# Variants of a helical minibinder against YjbL

The target was YjbL, a UPF0738 family protein from Bacillus subtilis, and the binder was a 63-residue minibinder with three helices. All structures were predicted, and effects on binding were computed from those models rather than measured.

Target sequence: MQNRIEILNATLSDDQLRLACQTEGNEAERKPSGQMLVDSDHFAFVYILELADSFEYVIIKEHVWPELKQAHAQKIPVVLEAGDQTIELAGLHEELEYLLENIKDNANYGEEMEEKVKRVFL

Starting design: QKKEEKMKRKIKMLKKLIEDFIKNSPKMTEEEKKEMKKFIIIFAIQLEDPIVFSIVIAILSLF

Backbone model:
């Protein structure tokens, strides 16, 4: 059942970081939740999207992190391009900053995840 | 400060995730349940509240 949206690539411009994914042309209305989590098993940041009766999980793996770091440093809006929809991931930078702080010396996130995050973001 | 408001929003989201899981669990395979439980547990860890975490684990054990 996992409604996962895997990010294929990211394109950084002066005014936005565009996250590209593969969707099947679904027209479901997607709402940004402003909430993120860390998936240490897959070394990913996950942004939660709300649908009418369910959720989708935007999976941001390591290959995207360099661009994400650059956008985060300048608080450049991050947008998801899902089919014909463009959805700003509102609250992403606030959540990312919270998660980056929480990962420091925190066994709940695992040593390997912490090391990978430190290498790129800290 | 804003930390208390952030935690209230996270608790509200956690409740929604659990409610969605309970509603949909009869239609899920065991592997789907396992993966969704993992996401809910990972989200609950962000709250850094042992009482809430214990409640979440207890609820998820029923499904």
């Amino acid at each position: 059942m996992q409604n996962r949206i895997e990010i294929l690539n990211a394109t950084l411009s002066d005014d936005q970081l565009r996250l590209a994914c593969q969707t099947e042309g679904n027209e479901a209305e997607r709402k940004p939740s402003g909430q993120m989590l860390v998936d240490s098993d897959h070394f990913a940041f996950v942004y939660i999207l709300e649908l009418a009766d369910s959720f989708e999980y935007v999976i941001i793996k390591e290959h995207v992190w360099p661009e994400l770091k650059q956008a985060h440093a300048q608080k450049i809006p991050v947008v998801l391009e899902a089919g014909d929809q463009t959805i700003e991931l509102a609250g992403l930078h606030e959540e990312l900053e919270y998660l980056l702080e929480n990962i420091k010396d925190n066994a709940n996130y695992g040593e390997e995840m912490e090391e990978k995050v430190k290498r790129v973001f800290l | 400060q804003k930390k208390e408001e952030k935690m209230k929003r996270k608790i509200k989201m956690l409740k929604k995730l659990i409610e969605d899981f309970i509603k949909n669990s009869p239609k899920m395979t065991e592997e789907e349940k396992k993966e969704m439980k993992k996401f809910i547990i990972i989200f609950a860890i962000q709250l850094e509240d042992p009482i809430v975490f214990s409640i979440v684990i207890a609820i998820l054990s029923l499904f």

The starting design lay against the target with its first two helices. On helix 1, Lys6 and Lys10 formed salt bridges with a target helix bearing Glu94 and Glu95, while Met13 and Leu17 rested on the target's strands around Phe55. On helix 2, Phe39 met target Tyr57, and Phe43 covered target Gln35, Leu37 and Ile48. Each candidate was made from, and compared with, the best design so far, called the parent sequence.

## 1. K6M, M13L, F39I

The K6M, M13L, F39I variant, modelled with the target, was seemingly a weaker binder. Uncharged Met6 gave up the salt bridges to target Glu94 and Glu95, and the smaller Ile39 kept target Tyr57 but lost Asp39. Leu13 retained methionine's partners. The lost charge pairing may have mattered, although no mutation was tested alone. The starting design remained the parent sequence.

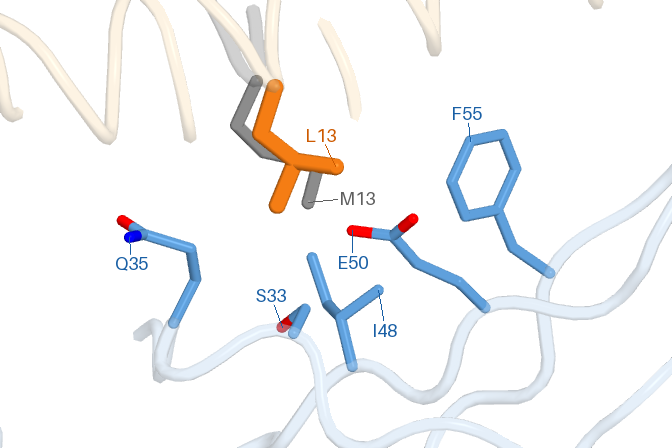
M13L, with the old side chain in gray, the new one in orange and target residues, including Gln35, Ile48 and Phe55, in blue. Throughout, dashed lines are the polar contacts of just the one model drawn; the discussion ignores those that don't recur across predictions.

## 2. M13F, L17M, F53L

Carrying M13F, L17M and F53L, the binder was predicted to attach more firmly. Phe13 kept target Gln35, Ile48 and Phe55 and added Ser33 and Glu50, while Met17 reached beyond target Phe55 to Ile48 and Tyr57. A broad ring and a longer, flexible chain plausibly covered these strands more fully. Position 53, on helix 3, had no steady contact either way. All three mutations were carried forward.

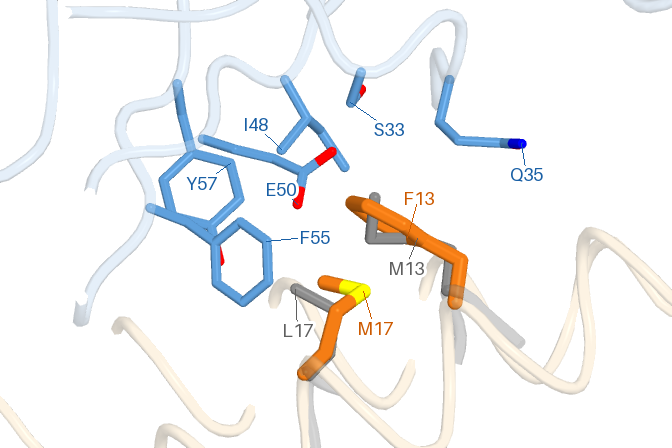
M13F and L17M beside target Ser33, Ile48, Phe55 and Tyr57.

## 3. F13Y, M17D, E48N

Following F13Y, M17D and E48N, predicted binding was sharply reduced. The binder shifted, with Tyr13 hydrogen bonding to target Glu50 but leaving Phe55, and Asp17 bonding to target Tyr57 but leaving Ile48. In the binder's loop, Asn48 lost the hydrogen bond to target Asn106. Burying polar groups on a hydrophobic patch was probably costly. None of the mutations was kept.

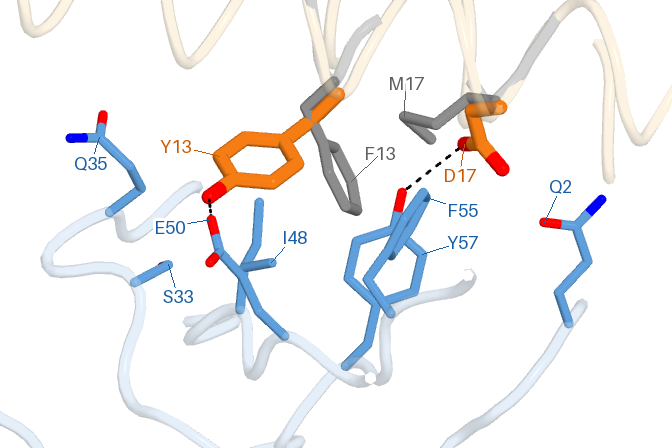
F13Y and M17D near target Ile48, Glu50, Phe55 and Tyr57, with the old binder laid onto the new pose.

## 4. D20S, F39I, Q46T

With D20S, F39I and Q46T, the binder ended up binding far better in the model. Gln46 had hydrogen bonded to the backbone of target Met36 and Val38; the shorter Thr46 instead met target Leu99, kept Leu37 and bonded through its own backbone to Tyr98 and Asn102. Ile39 stayed on target Tyr57, and Ser20 removed a charge beside target Phe55. Smaller side chains may have let the helices settle better. This became the parent sequence.

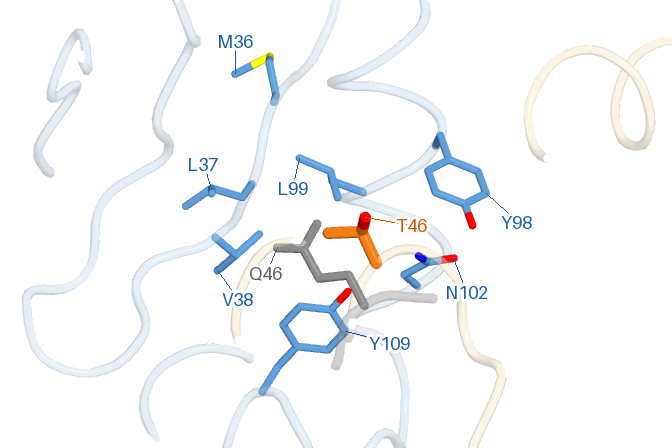
Q46T among target Leu37, Tyr98, Leu99 and Asn102.

## 5. K10R, F13L, E35D

When K10R, F13L and E35D were applied, binding was predicted to weaken. Arg10 added a hydrogen bond to the backbone of target Met36, and Asp35 paired with target Arg4. However, Leu13 no longer reached target Ser33, and binder Lys6 and Arg9 lost their salt bridges to target Glu94. These losses perhaps outweighed the gains, and the parent sequence stood.

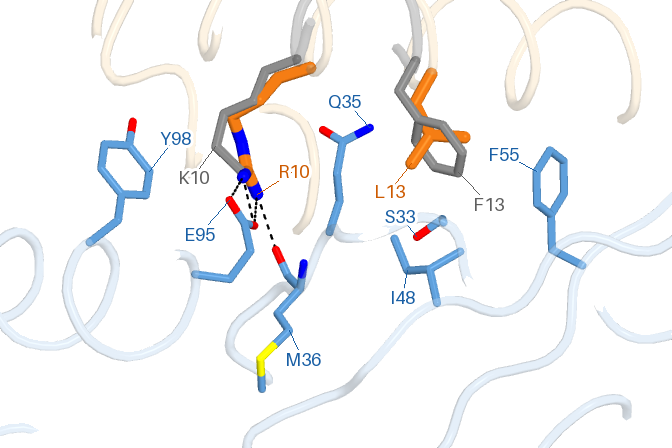
F13L and K10R with target Ser33, Gln35, Met36 and Glu95.

## 6. M17L, M36A, T46Q

With the binder carrying M17L, M36A and T46Q, its computed affinity held about steady. Leu17 lost target Ile48 and Ala36 lost target Phe55, while Gln46 regained its bond to the backbone of target Val38. Glutamine's return without a net penalty suggested that Thr46 alone might not explain the gain in candidate 4. The mutations were not retained.

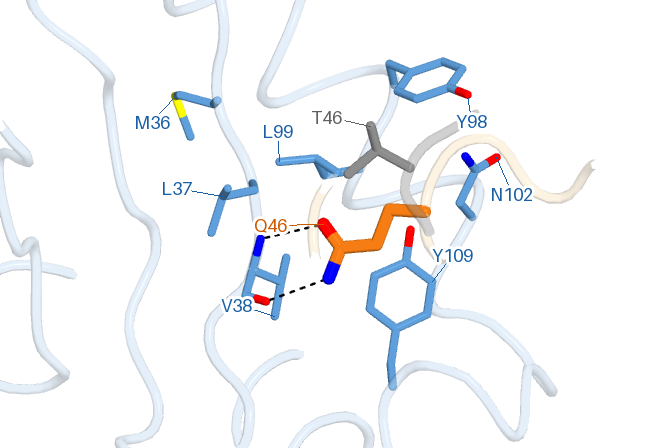
T46Q beside target Leu37, Val38 and Tyr109.

## 7. R9Y, F13K, T46Q

The modelled R9Y, F13K, T46Q variant appeared to be a much weaker binder. Lys13 formed a salt bridge with target Glu50 but abandoned Ser33, Ile48 and Phe55, and Tyr9 lost the bridge to target Glu94. Gln46 again bonded to target Val38. As glutamine had just been tolerated, the lost hydrophobic cover at position 13 seemed a likelier cause. The parent sequence was unchanged.

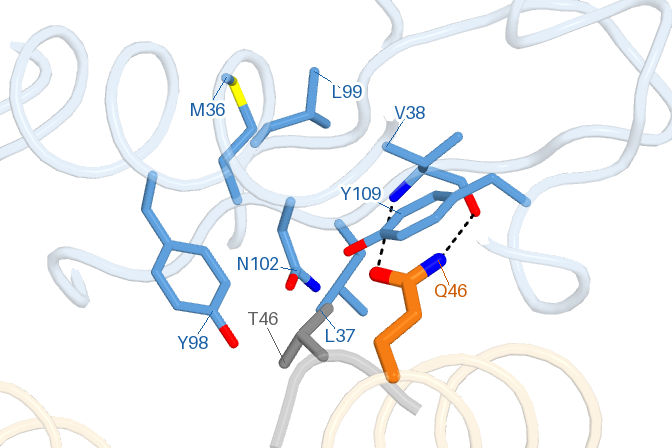
T46Q with target Val38, Leu99 and Tyr109.

## 8. K6R, N24K, I42K

Carrying K6R, N24K and I42K, the binder was expected to attach slightly more firmly. Ile42 had touched target Leu37, whereas Lys42 formed salt bridges with target Asp39 and Asp41. Arg6 kept target Glu95 and Tyr98 but lost Glu94, and Lys24 preserved a bond to the backbone of target Asp53. Gaining some charge pairs while losing others could explain the small margin. This became the parent sequence.

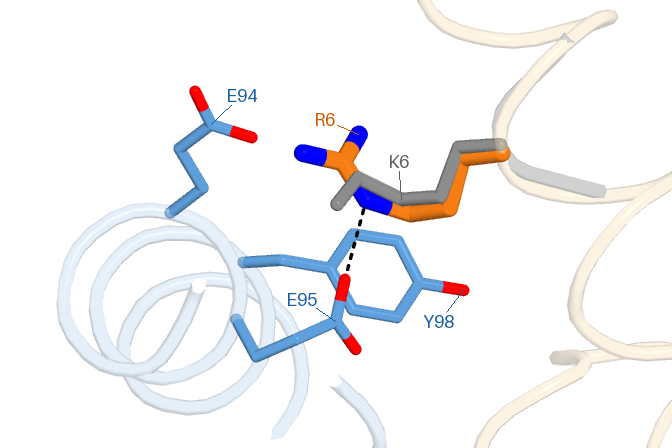
K6R next to target Glu94, Glu95 and Tyr98.

## 9. M7K, K10R, E48Q

Following M7K, K10R and E48Q, predicted binding was essentially unaltered. Lys7 left target Tyr98, and Gln48 kept its hydrogen bond to target Asn102 but not Asn106. Arg10 again reached the backbone of target Met36, possibly offsetting these losses. The parent sequence was retained.

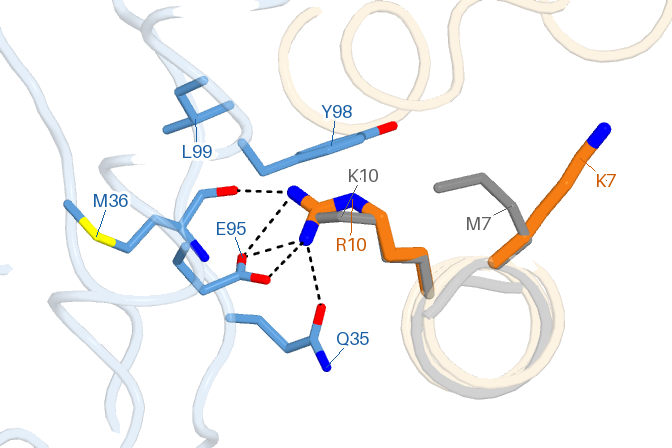
K10R and M7K near target Gln35, Met36, Glu95 and Tyr98.

## 10. M17L, I39F, F43T

As for M17L, I39F and F43T, the binder ended up with far worse predicted binding. The model could not place it reliably, so no new contacts could be read. Leu17 and Phe39 had each appeared in designs that docked, which cast suspicion on F43T: a small polar side chain would hardly replace a ring spanning target Gln35, Leu37 and Ile48. The candidate was dropped.

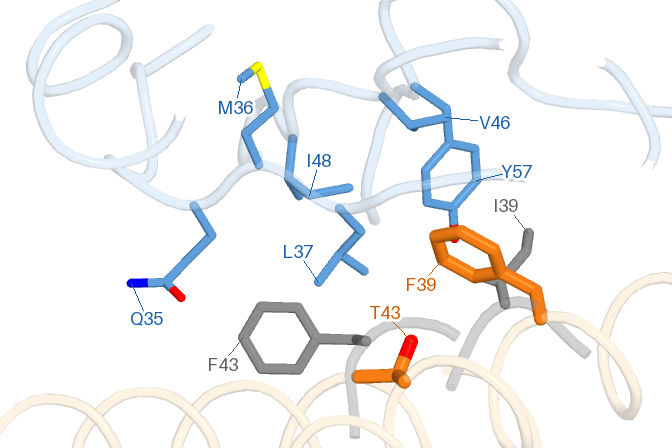
I39F and F43T with target Leu37, Ile48 and Tyr57.

## 11. K10R, F13L, L47I

When K10R, F13L and L47I were applied, binding was expected to persist much as before. Arg10 added its bond to target Met36, Leu13 held all of phenylalanine's partners except target Ser33, and position 47 still only grazed target Tyr98. The setback in candidate 5 therefore may have depended on E35D or on the earlier background. Nothing was carried forward.

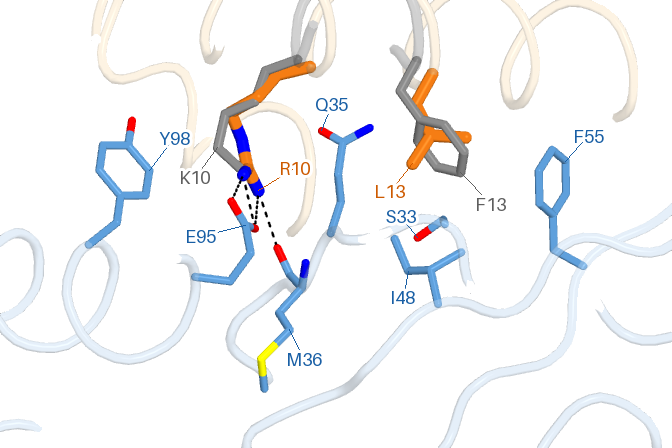
F13L and K10R beside target Gln35, Ile48, Phe55 and Glu95.

## 12. M7W, E35T, E48L

With M7W, E35T and E48L in place, computed affinity stayed about level. Trp7 lost methionine's contact with target Tyr98, and Thr35 settled against target Met1. Leu48 still touched target Asn102 but gave up both of glutamate's hydrogen bonds, suggesting that they contributed little. The parent sequence stayed.

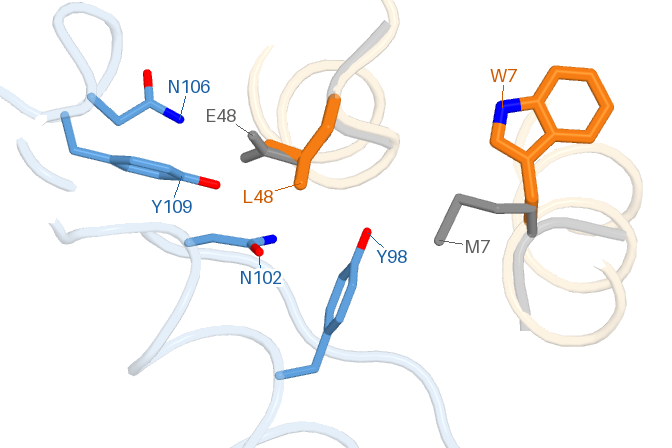
E48L and M7W near target Tyr98, Asn102 and Asn106.

## 13. K42L, L47I, E48G

The K42L, L47I, E48G variant was seemingly no different as a binder in the model. Leu42 traded the salt bridges to target Asp39 and Asp41 for packing against Leu37, while binder Lys38 picked up target Asp41, perhaps in compensation. Ile47 stayed peripheral, and Gly48 shed the bonds to target Asn102 and Asn106. These mutations were not kept.

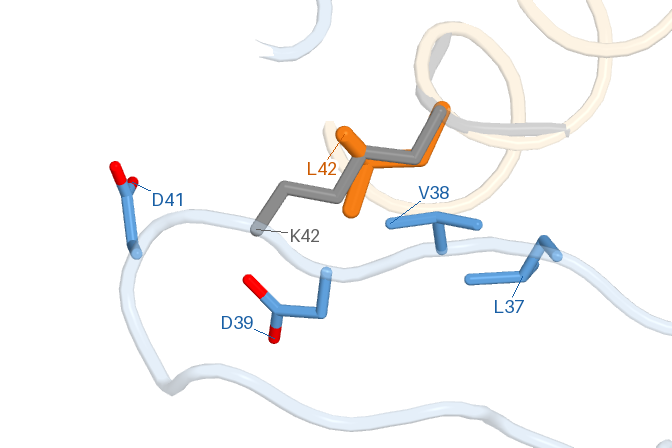
K42L beside target Leu37, Asp39 and Asp41.

## 14. F13L, I45K, P50G

Following F13L, I45K and P50G, modelled binding was about the same. Leu13 again covered target Ile48 and Phe55, apparently enough for this site. Lys45 only brushed target Asn108 and Tyr109, where isoleucine had packed, and binder position 50 made no lasting contact before or after. The parent sequence stood.

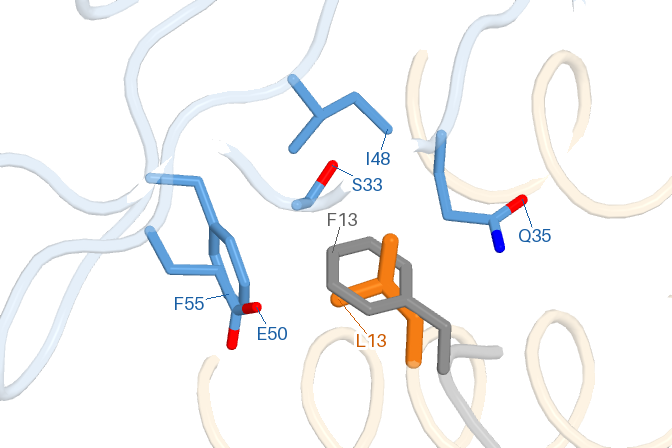
F13L among target Ser33, Gln35, Ile48, Glu50 and Phe55.

## 15. R6F, K16Y, M17I

With R6F, K16Y and M17I, the binder was predicted to bind far worse. Phe6 kept target Tyr98 but lost the salt bridge to Glu95, Tyr16 replaced the bridge to target Glu50 with a hydrogen bond, and Ile17 lost target Ile48. The binder also shifted, plausibly because helix 1 lost two charge pairs and some packing at once. The candidate was set aside.

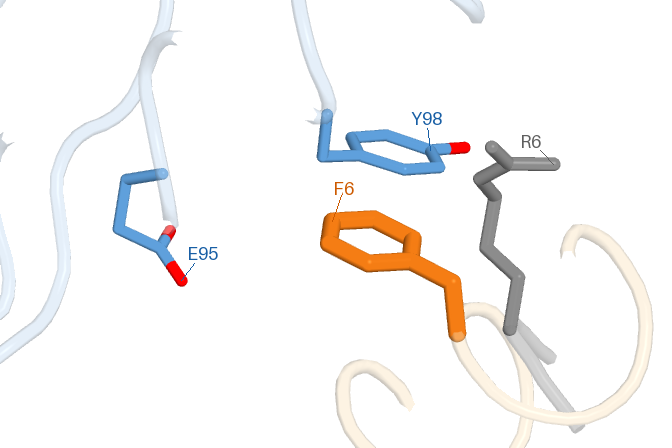
R6F near target Glu95 and Tyr98, with the old binder laid onto the new pose.

## The best design and what the predictions favored

Candidate 8 was the best overall, with a confidently modelled interface and far better predicted binding than the start. It carried K6R, M13F, L17M, D20S, N24K, F39I, I42K, Q46T and F53L.

Final design: QKKEERMKRKIKFLKKMIESFIKKSPKMTEEEKKEMKKIIIKFAITLEDPIVLSIVIAILSLF

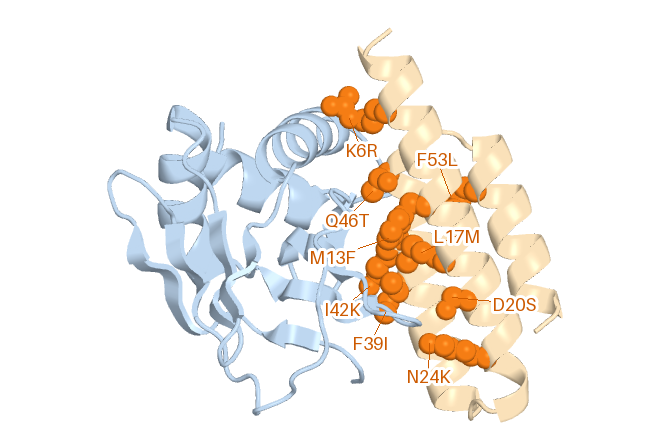
The final complex, with the target in pale blue, the binder in pale orange and side chains that differ from the start as orange spheres.

Because mutations came in groups, preferences at single positions remained inferences. The predictions favored hydrophobic cover over target Leu37, Ile48 and Phe55: phenylalanine or leucine at binder position 13, methionine or leucine at 17, and phenylalanine at 43. Around this core they favored positive side chains at binder positions 6, 10 and 16, facing target Glu95 and Glu50, along with the compact set of Ser20, Ile39 and Thr46 on the binder. Position 42 accepted lysine or leucine, and positions 7, 45, 47 and 48 tolerated change. The models argued against polar or charged residues at 13, 17 and 43, and against replacing the positive charges at both 6 and 16 with aromatic rings.